The target is Cas2, a CRISPR-associated endoribonuclease from Streptomyces. The site is one face of a helix, together with neighbouring strands and the amino terminus.

Target sequence: MMDLLLTYDVDTTSPEGAKRLRRVAKLCEGYGLRVQKSVFEIVADDAELLRLLARIDSTIDTERDSIRIYRLPHNGLADVQTLGIARVQSHRDDLVL

Starting antibody Fv: VH: EVQLVESGGGLVQPGGSLRLSCAASGFSISDFWIHWVRQAPGKGLEWVAYINLGSDGTSYADSVKGRFTISADTSKNTAYLQMNSLRAEDTAVYYCARDLEGYYFSFAYWGQGTLVTVSS VL: DIQMTQSPSSLSASVGDRVTITCRASQSVGPFTAWYQQKPGKAPKLLIYSATRLQSGVPSRFSGSRSGTDFTLTISSLQPEDFATYYCQQVDVDNLTATFGQGTKVEIK

Co-folded model of the target and the binder:
């Protein structure tokens, strides 16, 4: 299992872009925990990552949208410093496992 | 340096069995997917199977499913292809291959191949 | 079940020519297209991965491009060592299988 941080920046200057944003977010919700507006924490094996990459690729506009996936060290999602609202921290604690 | 060396090819009768070996050096097979790819004489490339030791995941081409089994022995750093119920169309050079780091199904490293001939 | 159509099956060209080989998938296949070069009696050599990325040690005259389900390998100025057979490869992410195109033999004119 890999600990991943996924971030996206979808061009929403058009209705088509707004639709792509909603589809990217919904797709990522199937794989991990949304910890910020455009930031997901994901725990996946190699096959799940491969499928996630293919589904994101078919959803975005590769000339307008930006996706970044960071592969963290082993258990990197368990070692996260947070500041601010406890609600965000509570969701992370429940779903990182 | 990364190296893959296939062995175990030879002549076998239809319905027979053969086990191929892929000895790896320069990396641990626990960290990468190991694939088998074959090429019939004068024909194109056909992907056969992979093993992912990290998840114990395997996959097979439809043409070999149920007849071939991929496995590995990490203590010998070696992958295996057990081929059963062999048919004439299984005649090919069999290559083992390894992915690029982080890029699945991107076969950057190949062995020299081992010839399997299925003939009466 | 992904069908691959690689074209042409063979071509004749002169040194210095621009060569284009196309691989078409029957449906969306994601970014996992690769291109290989193979010379007689040798194992294949990876040229392009992820549709457009040039493998280390491969000359810059090789490039890959993508438009929808059409993938293209281009050799901008053919060299004597480029006479070989070229294969595209796609991935079926749902079944975790790979499929090669039937190959394109590039011959000297």

Every structure and binding effect described here is predicted by computation, and none has been measured. Binder residues are marked HC (heavy chain) or LC (light chain) and numbered sequentially along each chain; unmarked residues belong to the target.

At the start, HC W33, HC N52 and HC Y104 hydrogen-bond to target D46. LC F32 and LC V93 cover the hydrophobic patch around L50, and LC R66 forms a salt bridge with D57.

Would you keep or drop a variant with HC N52K, HC Y104W, HC F105D and LC F32W? Drop it; predicted binding suffers badly. No reliable complex emerges. Replacing two hydrogen-bond partners of D46 is a plausible cause, but the four mutations cannot be judged separately.

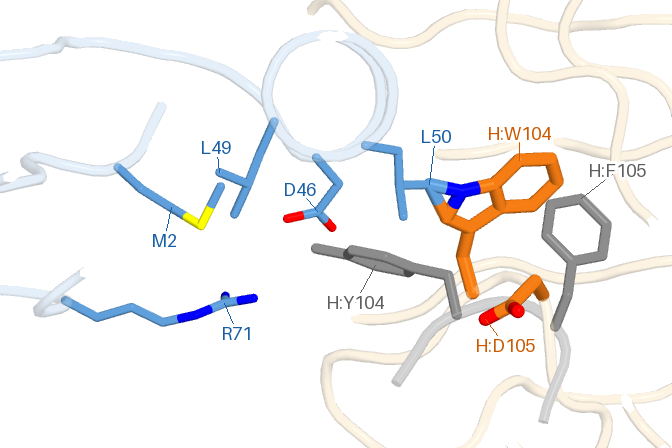
HC Y104W and HC F105D near target D46 and L50, with old side chains gray, new ones orange and target residues blue. Throughout, dashed lines are the polar contacts of just the one model drawn; a bond that most other predictions lack is treated as absent in the text.

Is the variant with HC W33F, HC F105R and LC G30A an improvement over the incumbent? Yes, a predicted improvement, and all three mutations carry forward. Phenylalanine still rests against D46 but lacks tryptophan's hydrogen-bond donor. The arginine finds no steady partner, and the alanine only grazes A54. The binder shifts: HC Y50 takes over from HC Y104 at D46, HC D31 gains a backbone hydrogen bond to R71, and the D57 salt bridge disappears. The benefit may lie in this rearrangement.

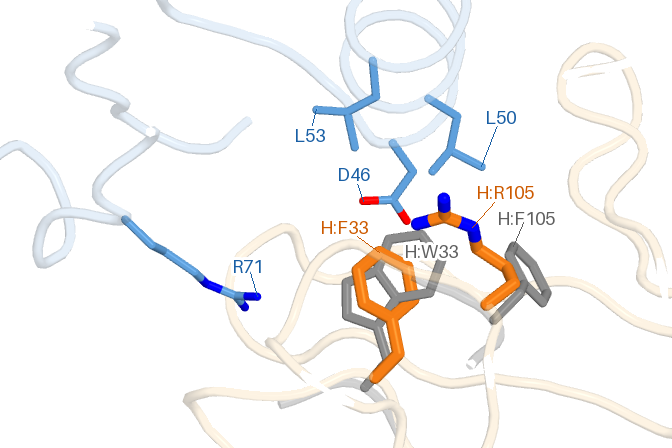
HC W33F and HC F105R near target D46, L50 and R71, with the old binder overlaid on the new pose.

How do HC F32V, HC S55G and LC P31K alter the interaction? They diminish it in the model, so the incumbent stays. Glycine makes a backbone hydrogen bond with M1 but lacks the hydroxyl that reaches D46. Lysine gives up proline's packing against A54 and D57, while valine, like phenylalanine, only brushes R71. Contacts with I69 and R71 are lost elsewhere.

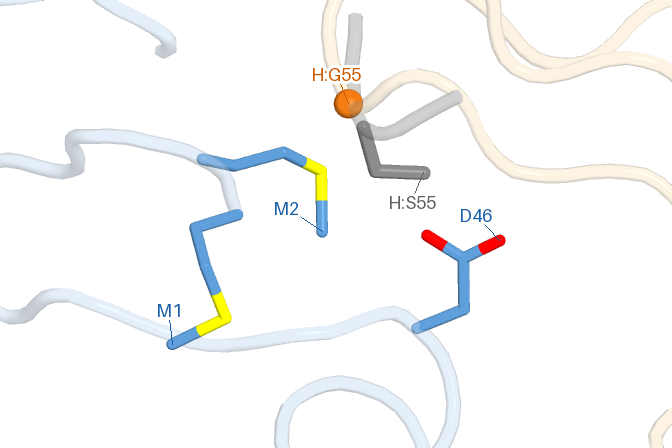
HC S55G beside target M1, M2 and D46.

Would you keep HC S55V or drop it? Drop it; predicted binding falls sharply, with no dependable pose. Serine nestles against M1 and M2 while hydrogen-bonding to D46. Valine cannot make that bond, and its branching probably crowds the space.

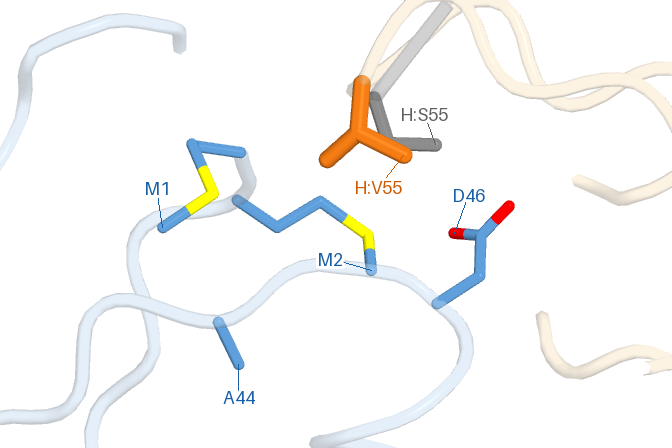
HC S55V overlaid on the earlier pose, near target M1, M2 and D46.

Does combining HC F33W, HC R105F and LC R53T improve on the incumbent? No, it is a predicted step backward. The starting contacts with D46 and D57 return, at the cost of those made by HC Y50 and HC D31, and threonine loses a faint touch on T62. This suggests that the newer pose is preferable.

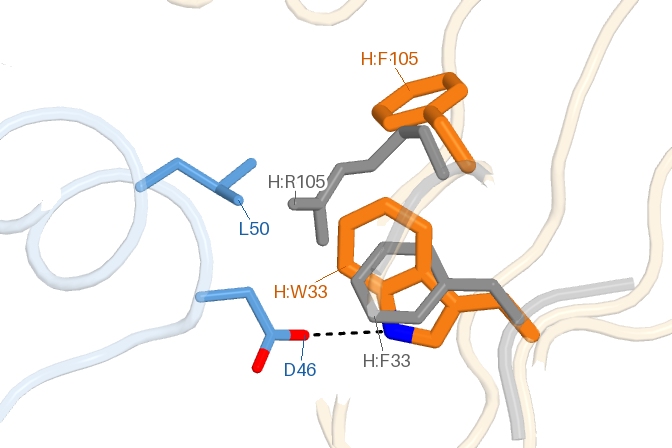
HC F33W and HC R105F near target D46 and L50, with the old binder overlaid on the new pose.

What does HC G102A do to the interaction? It leaves the predicted strength about the same and is not adopted. A backbone hydrogen bond to R71 fades to a light touch, so that bond appears dispensable.

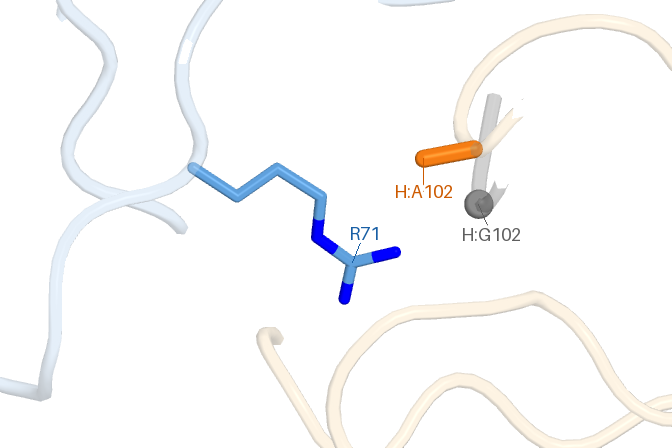
HC G102A beside target R71.

Would you keep a variant with HC F33L, HC Y50V, HC G57E and LC V93L? Drop it; computed binding is far worse, and the binder cannot be placed reliably. Two aromatic contacts with D46 are removed, an acid arrives nearby, and a side chain against L50 grows. Any of these could contribute.

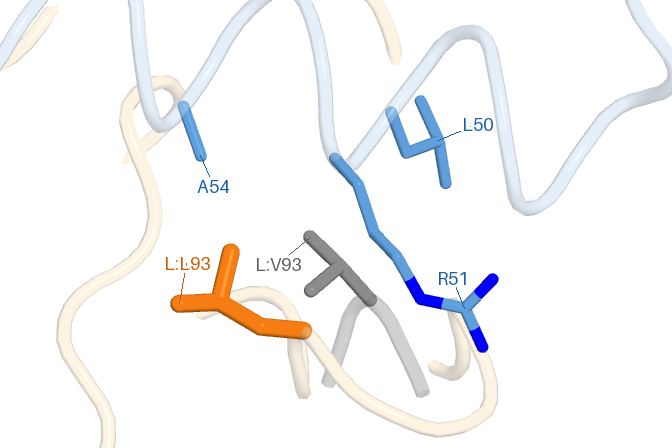
LC V93L overlaid on the earlier pose, near target L50, R51 and A54.

Is HC G57E alone an improvement? No, it is a large predicted step backward, again without a settled pose. Glycine lies at the edge of D46, where glutamate probably brings both crowding and charge repulsion. This mutation could be enough to explain the previous round, though that does not clear the others.

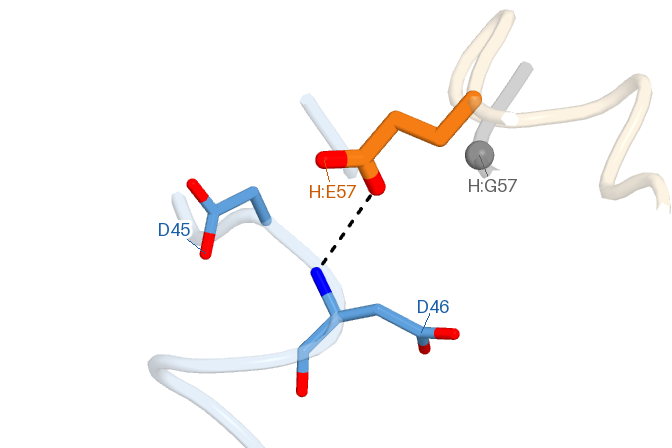
HC G57E near target D45 and D46.

How do HC F33M, HC G102N and LC F32S change the interaction? It is predicted to weaken greatly, and no trustworthy pose remains. The incumbent has aromatic rings against D46 and against L53 and A54. Losing both may remove needed packing, although the asparagine could also interfere near R71.

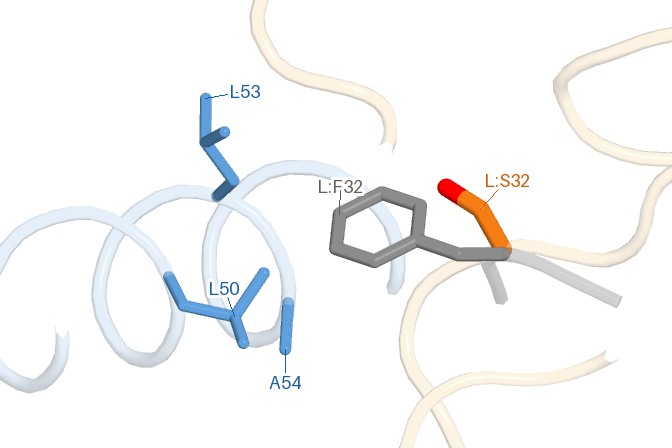
LC F32S near target L50, L53 and A54.

Would you keep or drop LC P31L? Keep it; predicted binding improves, making this the incumbent. Proline lies against A54 and D57, whereas leucine contacts L53 and D57. Its longer hydrophobic side chain seems to suit the helix face, even though LC F32 loses its packing against A54.

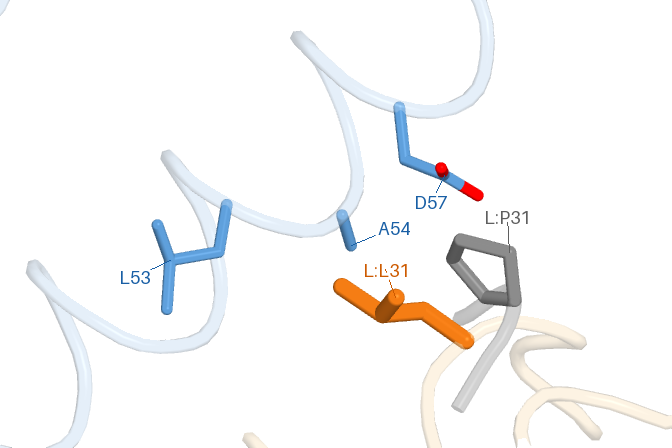
LC P31L beside target L53, A54 and D57.

Do HC F33W, HC N52S, HC G54A and LC L96V improve on the incumbent? Yes, the prediction improves, and all four carry forward. Alanine's methyl group settles against M2 and R71, which glycine only skims. Tryptophan preserves packing at D46, as does valine at D46 and A47. Elsewhere, HC D31 gains a salt bridge with R71 and HC R105 reaches L50. These gains apparently outweigh the losses, which include asparagine's hydrogen bonds to D46 and R71, but no single mutation can take the credit.

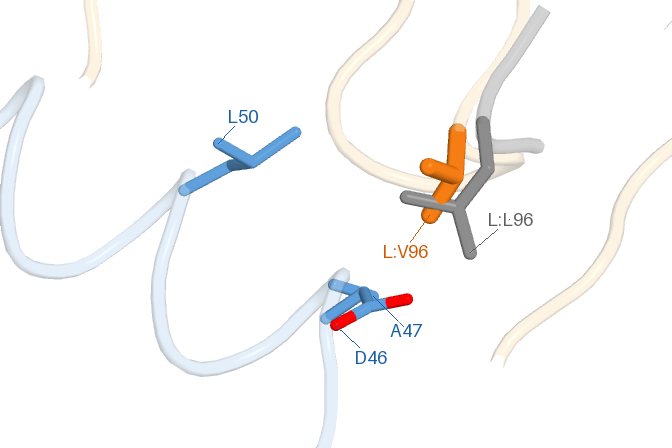
LC L96V near target D46, A47 and L50.

How do HC D31E, HC Y50F, LC L31R and LC D94F affect the interaction? It is greatly diminished in the model, with no credible pose. The mutations remove the hydroxyl bonding to D46 and the acid pairing with R51, lengthen R71's partner, and put a charge beside L53. Their individual costs are unknown.

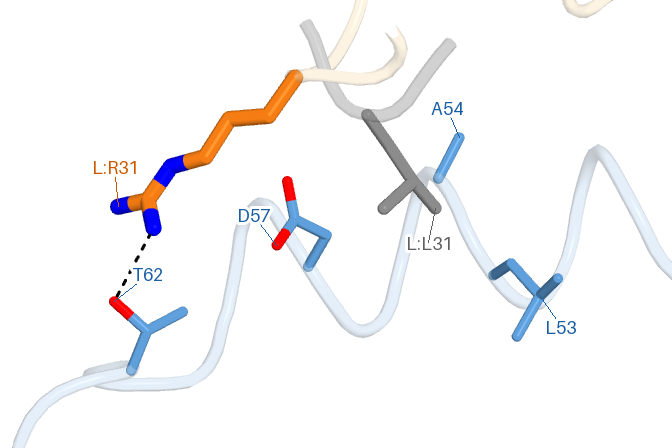
LC L31R near target L53, A54 and D57.

Would you keep HC Y50G, HC R105Y and LC F32L together? Drop them; predicted binding suffers heavily. Glycine abandons D46 and the new tyrosine scarcely reaches L50, though leucine holds its contact there. HC D31 also loses its backbone bond to R71. Fresh packing around L49 and L50 apparently cannot compensate.

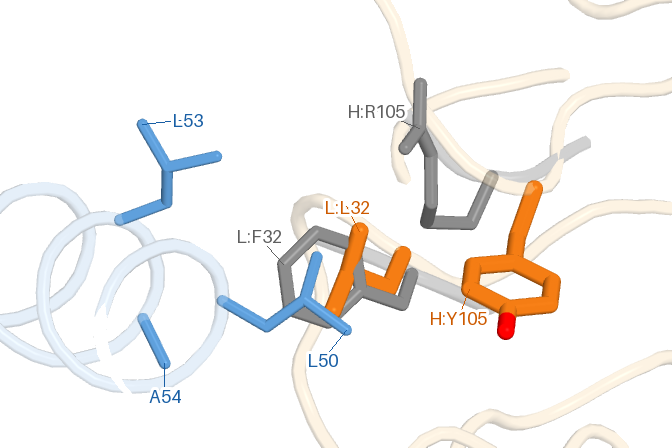
LC F32L and HC R105Y near target L50, L53 and A54.

Is LC F32H an improvement over the incumbent? No, predicted binding steps backward. Phenylalanine sits against L50, while histidine hardly meets it. A smaller, more polar ring probably covers this patch less well, even with HC W33 now touching L50.

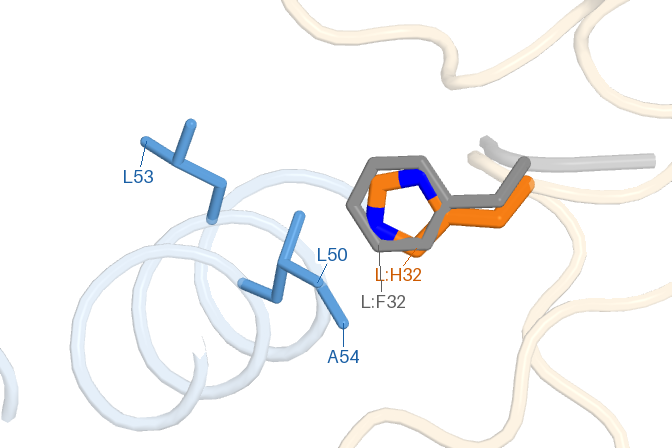
LC F32H beside target L50, L53 and A54.

What happens to the interaction with HC Y50N, LC F32S and LC V96N? It is predicted to be far weaker, and the pose becomes uncertain. Polar side chains replace the surfaces that cover D46, A47 and L50, which likely strips away too much packing.

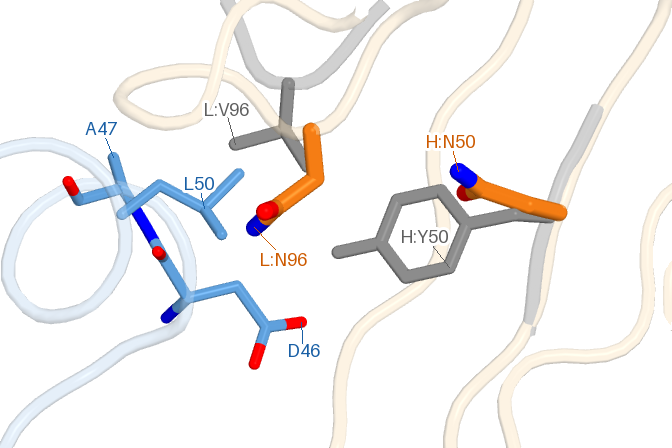
LC V96N and HC Y50N overlaid on the earlier pose, near target D46, A47 and L50.

Would you keep or drop HC S55G, HC Y103H, LC F32D and LC V93I? Drop them; computed binding deteriorates severely, leaving no reliable complex. Possible causes include losing serine's bond to D46, shrinking the ring that spans L49, L53 and I69, and placing an acid against L50.

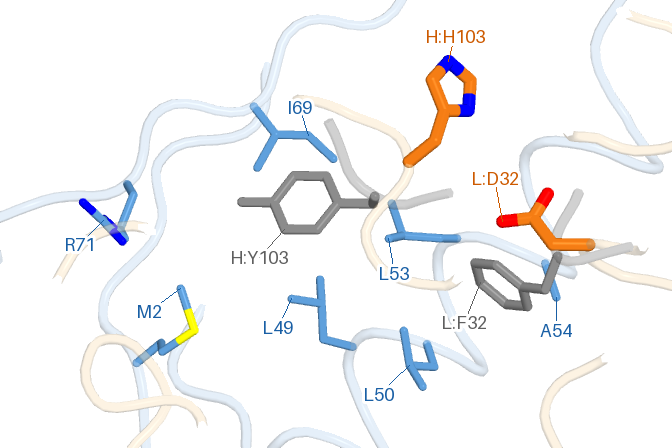
HC Y103H and LC F32D overlaid on the earlier pose, near target L49, L50, L53 and I69.

The best design overall comes from round eleven and is predicted to bind far better than the start. It carries HC N52S, HC G54A, HC F105R, LC G30A, LC P31L and LC L96V, with HC W33 restored.

Final sequence: VH: EVQLVESGGGLVQPGGSLRLSCAASGFSISDFWIHWVRQAPGKGLEWVAYISLASDGTSYADSVKGRFTISADTSKNTAYLQMNSLRAEDTAVYYCARDLEGYYRSFAYWGQGTLVTVSS VL: DIQMTQSPSSLSASVGDRVTITCRASQSVALFTAWYQQKPGKAPKLLIYSATRLQSGVPSRFSGSRSGTDFTLTISSLQPEDFATYYCQQVDVDNVTATFGQGTKVEIK

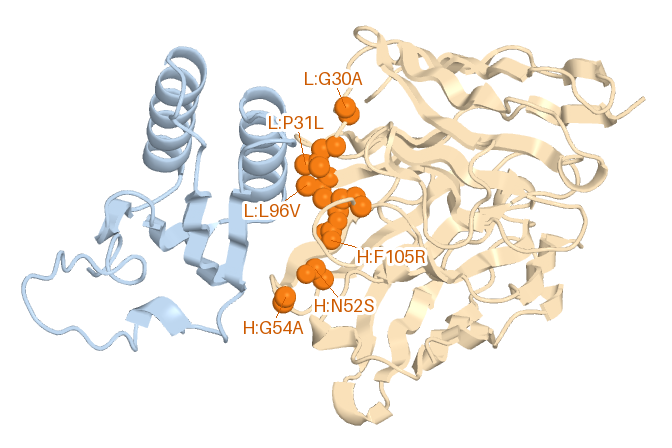
The whole final complex, with the target pale blue, the binder pale orange and side chains that differ from the start as orange spheres.

The predictions favor a binder that surrounds target D46 with neutral hydrogen-bond donors, HC Y50 and HC S55, backed by an aromatic ring at HC position 33 and a hydrophobe at LC position 96. Along the helix they favor nonpolar surfaces: LC F32 and LC V93 on L50, LC L31 on L53, and the HC Y103 ring across L49, L53 and I69. At the edges, the acids HC D31 and LC D94 pair with R71 and R51, while the small HC A54 fits against M2.

The clearest things to avoid, each predicted to hurt on its own, are valine at HC position 55, glutamate at HC position 57 and histidine at LC position 32. Combined mutations also suggest, less firmly, keeping HC Y50 and not swapping the hydrophobes at LC positions 31 and 32 for charged residues.